Researcher: The target is an IrrE N-terminal-like domain-containing protein: MCAFIEKNYKKIRKKYLLTSPEDLLKQADVDLLPLPLDDNTGGFTMTNDRCSTIVVNSEWDSHYLGFVILHEFSHLVLHGGSSTPYYRRIGAGRFVPKIEHEANELAMKLLLDMHDKDEIKRLTKSQLIYYLGIDEDLLRYIPKFTR

The starting design is a 73-residue minibinder: SNEEAERIAINVLSYLIKFGTEGLTEEVVEEMLHNVKKVLKTSPEVQRLLGEAIKKNKDDPIFMDALEKVLSQ

Backbone model:
């Protein structure tokens, strides 16, 4: 894991109680706005100099929105300001930009801290996808499945 | 809350000023502008930002059609 990601993860963990993605936004004074985005877009971030709003796709199963929130929150922490809509589904191409890898890496660390570590150790890939509410392609960001 | 509604409206308008409607459907822009309408009468900052958003997006039919629908209700 990159030192840049680890440094920011430690700052977040020290500053906030990691109970759920929604509670994290409340603690950080980040607003959440559901909108009916296209099928391939999980969310994006709207920001100004004073505050930020994370948009999530209201058409997606709520089971999968937790990671979307953490992914967008990670962009606020790692990459500053606003972002434009991104595709969140695998299938269009194999290239993932560096900043998206960084956001996924941090988001996964935060998500895992919001779940029972003993269950994460015991569960198989198929079970973890369902337990964490993530797409299979995100398993690569969980330490035991790295590489 | 009224403060949350105003923050969201400011962020919506700031986004539309900076990025326009690229990648957004008219339906999505309508919903964004409904969030603006909620505080439009009571917030001078939102009124000013809407004016800026109109100036920036006056040639964008997605923005202008969505705005007309939202304001006519």
């Amino acid at each position: 894991m990159c030192a840049f990601i680890e440094k920011n993860y430690k700052k977040i963990r020290k500053k906030y109680l990691l109970t759920s993605p929604e509670d994290l936004l409340k603690q950080a004074d980040v607003d959440l706005l559901p909108l009916p985005l296209d099928d391939n877009t999980g969310g994006f971030t709207m920001t100004n100099d004073r505050c930020s709003t994370i948009v999530v796709n209201s058409e997606w199963d709520s089971h999968y929105l937790g990671f979307v929130i953490l992914h967008e929150f990670s962009h606020l922490v790692l990459h500053g300001g606003s972002s434009t809509p991104y595709y969140r589904r695998i299938g269009a191409g194999r290239f993932v930009p560096k900043i998206e890898h960084e956001a996924n890496e941090l988001a996964m660390k935060l998500l895992l801290d919001m779940h029972d570590k003993d269950e994460i150790k015991r569960l198989t890939k198929s079970q973890l996808i369902y337990y964490l509410g993530i797409d299979e392609d995100l398993l690569r960001y969980i330490p035991k499945f790295t590489r | 809350s009224n403060e949350e509604a105003e923050r969201i409206a400011i962020n919506v308008l700031s986004y539309l000023i900076k990025f326009g409607t690229e990648g957004l459907t008219e339906e999505v822009v309508e919903e964004m502008l409904h969030n603006v309408k909620k505080v439009l009468k009571t917030s001078p900052e939102v009124q000013r930002l809407l004016g800026e958003a109109i100036k920036k997006n006056k040639d964008d039919p997605i923005f202008m059609d969505a705005l007309e629908k939202v304001l006519s209700q």

How does it sit?

Modeller: Helix 1 lies against the target's strands, with binder Asn11 nestled among target Met46, Thr47, Cys51, Ser52 and Thr53. Helix 2 covers target Leu35, Pro36 and Leu37. Binder Arg7 and Glu45 form salt bridges with target Asp31 and Arg50, respectively. All structures and binding outcomes here are computed predictions, unsupported by experiment. Each variant is compared with the template, the best design so far.

Researcher: What happens with Asn11→Val and Phe19→Asn in the binder?

Modeller: Asn11 hydrogen-bonds to target Asn48 and Thr53, while Phe19 rests on target Ser82 and Thr84. Predicted binding is weaker, with no reliable pose. Valine's side chain cannot hydrogen-bond, which may contribute.

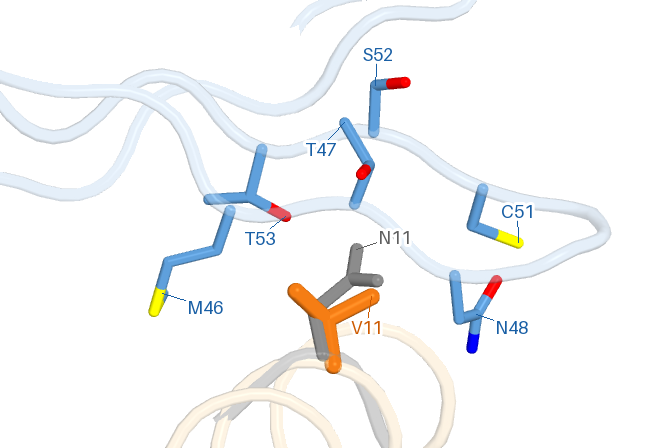
Asn11→Val near target Met46, Asn48 and Thr53, with the old side chain gray, the new one orange and target residues blue. In every panel, a dashed line is a polar contact in that particular model; only those that persist from model to model count as bonds in the text.

Researcher: And Glu4→Leu with Val28→Arg?

Modeller: Glu4 sits near the like charge of target Asp31, and Val28 touches target Pro36 and Leu37. The predicted loss is large, and the placement is uncertain. A long, charged arginine may suit that nonpolar patch poorly.

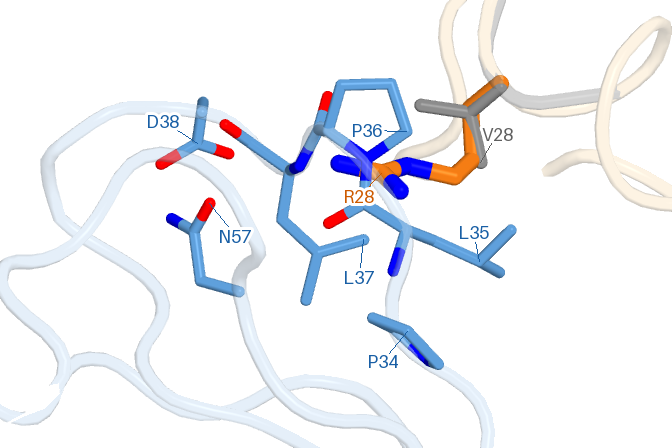
Val28→Arg overlaid on the template's pose, near target Pro36 and Leu37.

Researcher: What about Ile8→His with Asn11→Thr?

Modeller: Ile8 leans on target Asp31 and Leu33, a helical turn from Asn11's hydrogen bonds. The variant scores far below the template and has no dependable pose. Histidine may spoil the packing, or threonine's branch may fit badly.

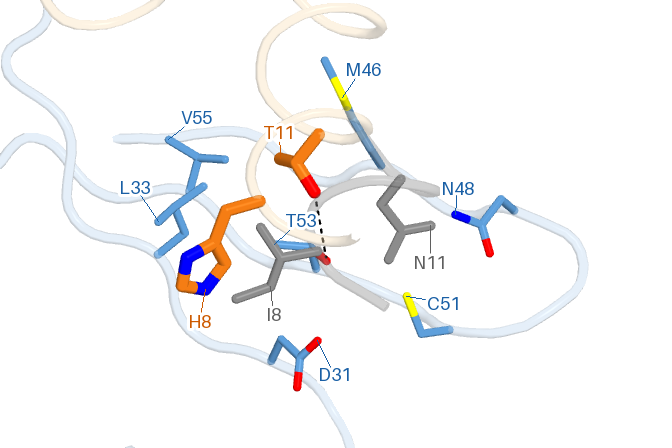
Ile8→His and Asn11→Thr with target Asp31, Leu33, Met46 and Thr53.

Researcher: Phe19→Asn with Glu31→Lys?

Modeller: Phe19 contacts target Ser82 and Thr84, and binder Glu31 contacts target Pro36. The pair is predicted to be neutral. Asn19 makes no lasting contact, while Lys31 still reaches the proline, so the phenyl ring looks dispensable.

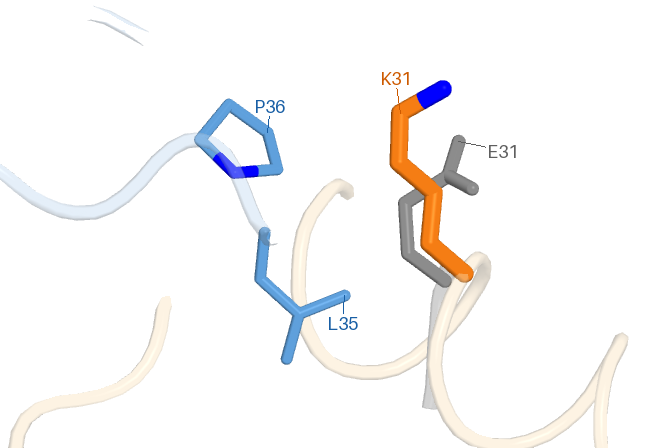
Glu31→Lys beside target Leu35 and Pro36.

Researcher: How do Glu4→Gly and Leu24→Gly fare?

Modeller: Glu4 neighbours target Asp31; Leu24, in a loop, has no steady partner. They give a predicted loss, without a trustworthy pose. Glycine's flexibility may loosen the helix and loop.

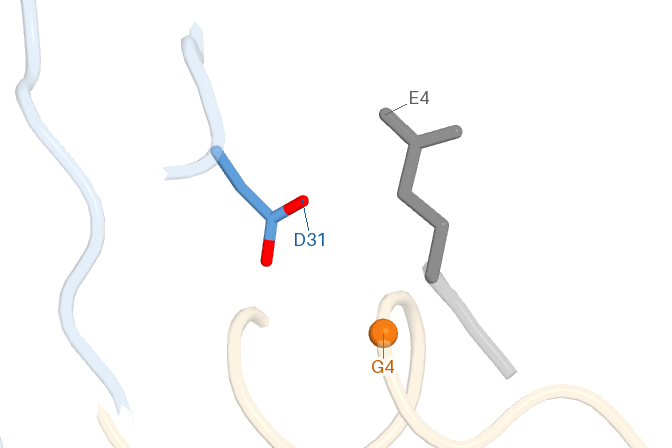
Glu4→Gly overlaid on the template's pose, near target Asp31.

Researcher: Ile8→His with Asn11→His?

Modeller: The original residues meet the target's strands at Leu33 and Thr53, among others. Predicted binding is much weaker, and no clear pose emerges. Two rings may be too bulky here.

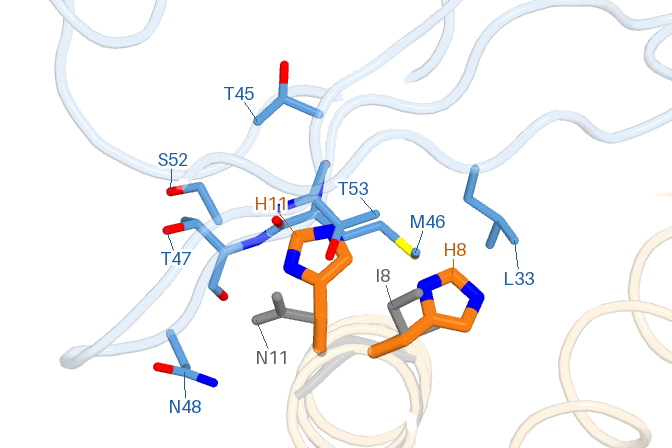
Ile8→His and Asn11→His overlaid on the template's pose, near target Leu33, Met46 and Thr53.

Researcher: Asn11→Leu with Phe19→Asn?

Modeller: Asn11 bonds to target Asn48 and Thr53; Phe19 meets target Ser82 and Thr84. This is predicted to destabilize the complex greatly, leaving its geometry unresolved. Since Phe19→Asn is tolerated in another pairing, suspicion falls on the nonpolar leucine.

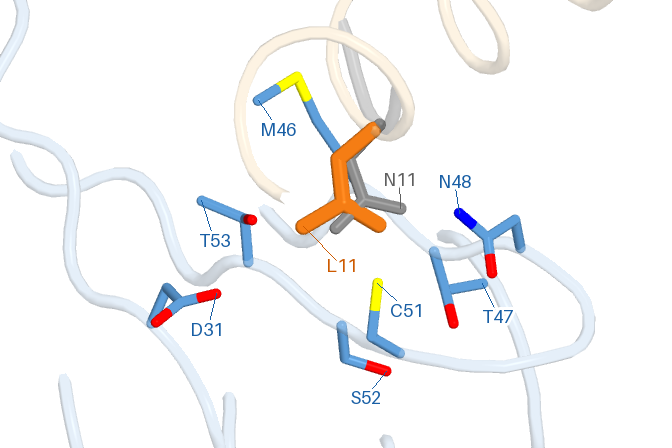
Asn11→Leu overlaid on the template's pose, near target Met46, Asn48 and Thr53.

Researcher: What of Leu24→Ala with Asn35→Asp?

Modeller: Leu24 has no regular target contact, and Asn35 only grazes target Leu33. The variant scores far below the template, with no reliable pose. Those sparse contacts don't explain the drop.

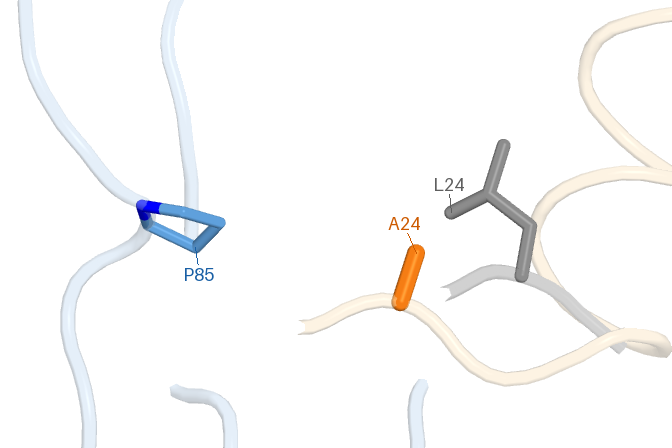
Leu24→Ala with target Pro85.

Researcher: Asn11→Gln with Glu31→Lys?

Modeller: Asn11 links target Asn48 and Thr53, and Glu31 touches target Pro36. A large predicted loss follows, and the pose is uncertain. Glutamine keeps the amide, but its extra carbon may push that group past its partners.

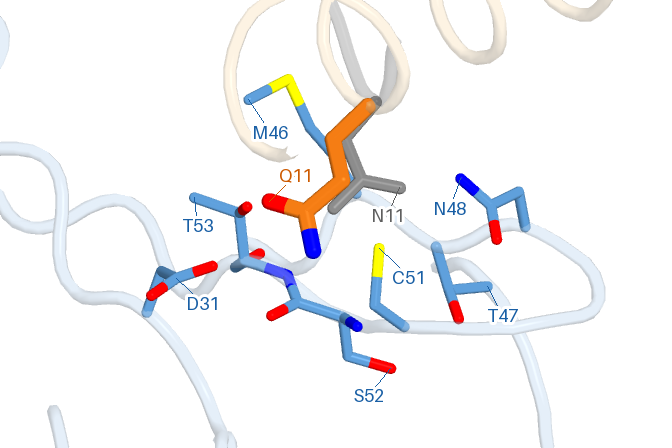
Asn11→Gln overlaid on the template's pose, near target Asn48 and Thr53.

Researcher: And Asn11→Gln with Asp65→Glu?

Modeller: Asn11 has those same partners, while Asp65, on helix 4, has no steady one. Predicted binding is weaker, again without a dependable pose. Glutamine is common to both losses, which suggests limited room.

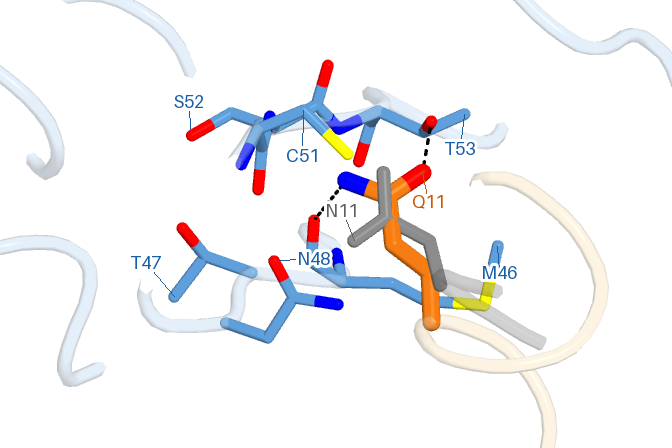
Asn11→Gln among target Met46, Asn48 and Thr53.

Researcher: Tyr15→Ile with Met32→Glu?

Modeller: Tyr15 lies against target Phe44 and Met46, and Met32 against target Leu35. Predicted binding is about unchanged. Neither new residue holds a contact, and the binder sits differently, so the original pose may still rely on that packing.

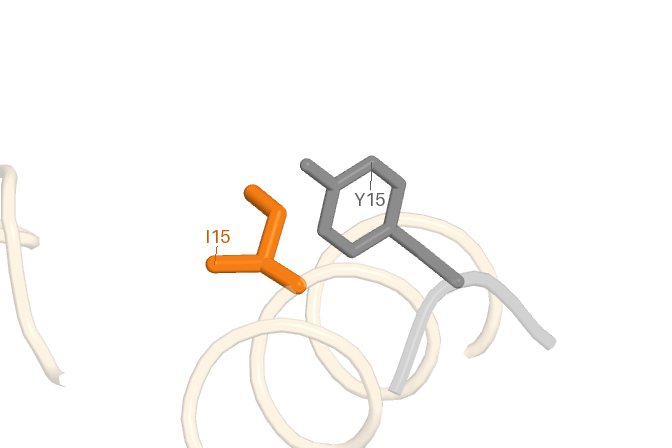
Tyr15→Ile with the old binder overlaid on the new pose and no target residue close enough to draw.

Researcher: How about Glu4→Gln with Asn11→Ser?

Modeller: Glu4 faces the negative target Asp31, and Asn11 bonds to target Asn48 and Thr53. Predicted binding is stronger, and this becomes the template. Gln4 hydrogen-bonds to Asp31, while Ser11 keeps target Met46 and Thr53. Binder Ile10 now touches target Cys51, and binder Ser14 and Lys18 hydrogen-bond to target Asn48 and the Thr47 backbone, respectively. Relieved repulsion and a smaller side chain may both help the helix settle; their shares can't be separated.

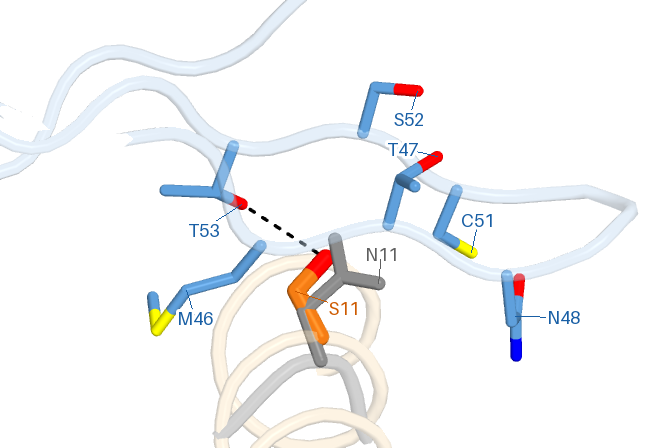
Asn11→Ser among target Met46, Asn48 and Thr53.

Researcher: From there, Asn35→Asp with Glu45→Arg?

Modeller: Asn35 now rests on target Leu33, and Glu45 pairs with target Arg50. The edits are predicted to be strongly deleterious, with no clear pose. Arginine probably turns attraction into repulsion, and aspartate puts a charge beside a leucine.

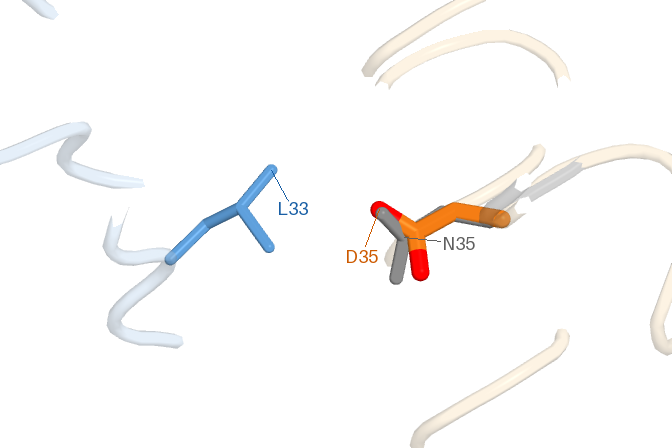
Asn35→Asp beside target Leu33.

Researcher: Ile10→Thr with Glu31→Met?

Modeller: Ile10 touches target Cys51; Glu31 lies across target Leu35 and Pro36. This scores below the template. Met31 keeps those contacts, but Thr10 trades its packing for a bond to target Asn48. Binder Ser14 and Lys18 lose their hydrogen bonds, and binder Glu27 leaves Pro36. Threonine may compete with Ser14.

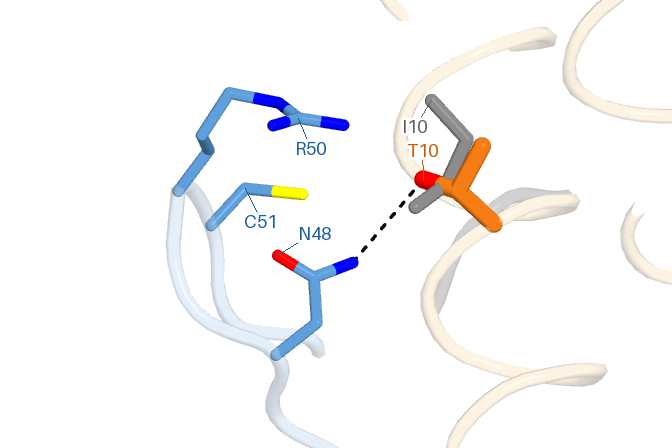
Ile10→Thr near target Asn48, Arg50 and Cys51.

Researcher: Glu31→Leu with Thr42→Ser?

Modeller: Glu31 covers target Leu35 and Pro36; Thr42, in a loop, has no steady partner. The result is a predicted loss. Leu31 keeps the packing and Ser42 stays unengaged, but binder Lys18, Glu27 and Asn35 lose contacts, perhaps through a subtle change in seating.

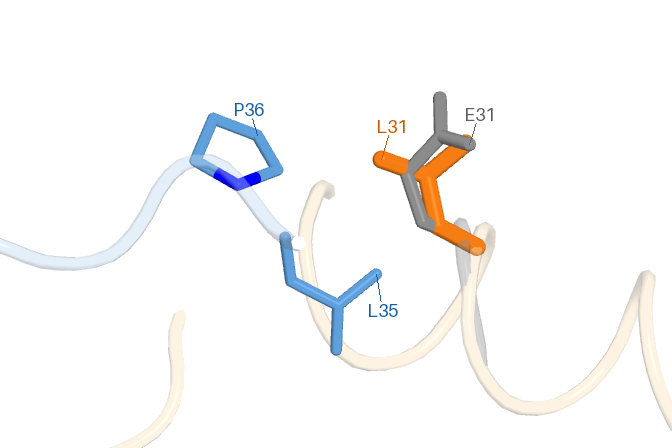
Glu31→Leu beside target Leu35 and Pro36.

Researcher: Glu31→Leu with Lys55→Glu?

Modeller: Glu31 covers the same patch, and Lys55, on helix 3, has no consistent target contact. The predicted gain is large, making this the template. Leu31 rests on target Leu35 and Pro36, Glu55 gains no partner, and binder Glu27 leaves Pro36. Leucine plausibly suits this nonpolar patch, yet the previous variant has it too. The accompanying edit therefore matters, in a way the contacts don't explain.

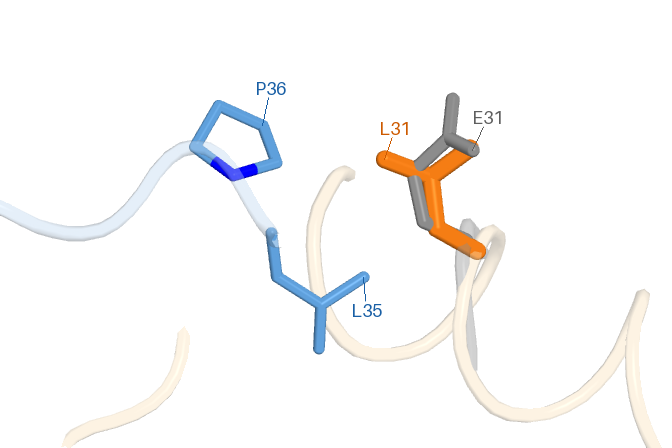
Glu31→Leu with target Leu35 and Pro36.

Researcher: What do Leu24→Tyr and Leu31→Val do?

Modeller: Leu24 now meets target Phe44, and Leu31 meets target Leu35 and Pro36. Predicted binding is much weaker. Tyr24 adds target Leu37 and Val31 keeps both partners; binder Ile8 gains target Leu33, while binder Ile10 loses target Cys51. The larger ring or shorter valine may worsen the fit despite the added contacts.

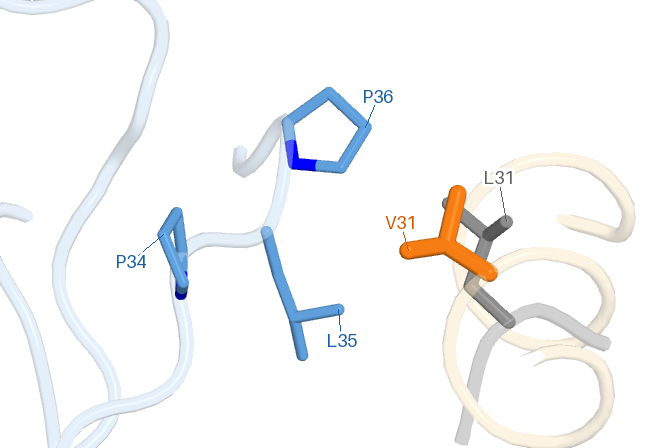
Leu31→Val near target Pro34, Leu35 and Pro36.

Researcher: Ile8→Asn with Ser11→Ile?

Modeller: Ile8 touches target Asp31; Ser11 contacts target Met46 and bonds to target Thr53. The variant scores far below the template, with no trustworthy pose. Isoleucine removes the hydroxyl and probably crowds the site, though Asn8 may also contribute.

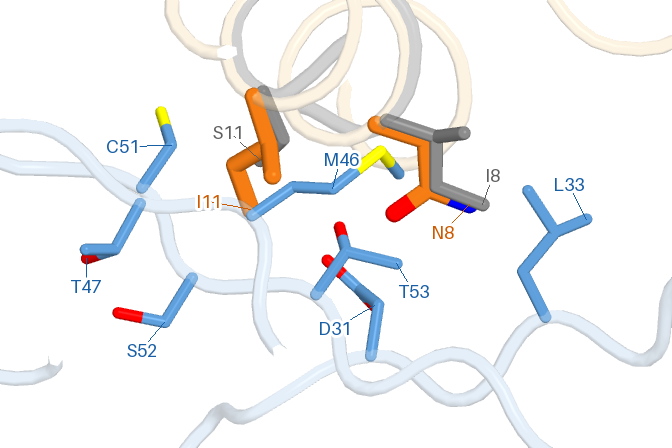
Ile8→Asn and Ser11→Ile overlaid on the template's pose, near target Asp31, Met46 and Thr53.

Researcher: Tyr15→Glu with Phe19→Gln?

Modeller: Tyr15 covers target Phe44 and Met46, while Phe19 just brushes target Ser83. The pair is predicted to destabilize the complex greatly. Neither replacement holds a contact, the pose shifts, and binder Ile10 and Ser14 lose their partners. Glutamate likely suits that hydrophobic surface poorly.

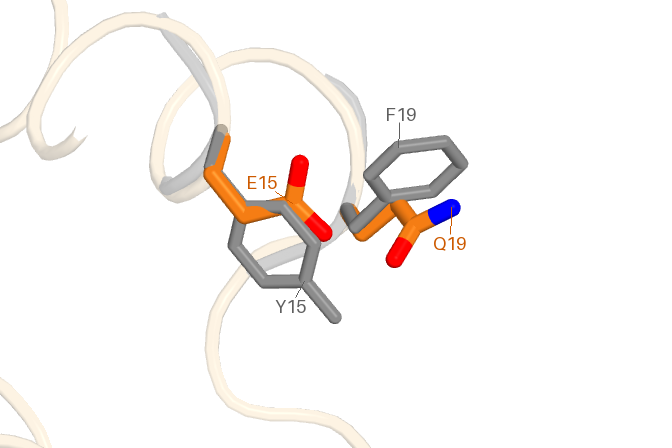
Tyr15→Glu and Phe19→Gln with the old binder overlaid on the new pose and no target residue close enough to draw.

Researcher: Which design is best overall?

Modeller: The one carrying Glu4→Gln, Asn11→Ser, Glu31→Leu and Lys55→Glu, which scores far above the start and has a confidently predicted interface: SNEQAERIAISVLSYLIKFGTEGLTEEVVELMLHNVKKVLKTSPEVQRLLGEAIEKNKDDPIFMDALEKVLSQ

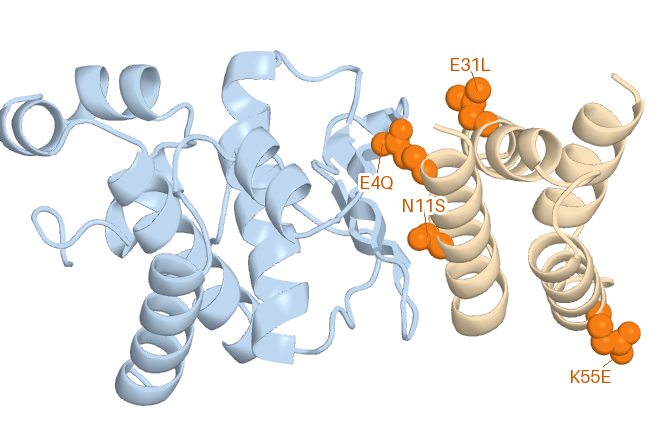
The final complex, with the target pale blue, the binder pale orange and side chains that differ from the start as orange spheres.

Researcher: What does this target want from a binder?

Modeller: On helix 1, the predictions favor neutral Gln4 and positive Arg7 beside target Asp31, with small, polar Ser11 and Ser14 bonding to target Thr53 and Asn48. Around them, binder Ile8, Ile10, Val12 and Tyr15 supply packing. They also favor nonpolar binder Leu24, Val28, Leu31 and Met32 over target Phe44 and Leu35 to Leu37, and an acid at binder position 45 for target Arg50. Binder Glu55 belongs to the best combination, though its role is unclear.

Because the edits come in pairs, individual preferences are inferences. The predictions disfavor longer or branched side chains at binder position 11, polar replacements at 8, arginine at 28 or 45, and acids at 15 or 35.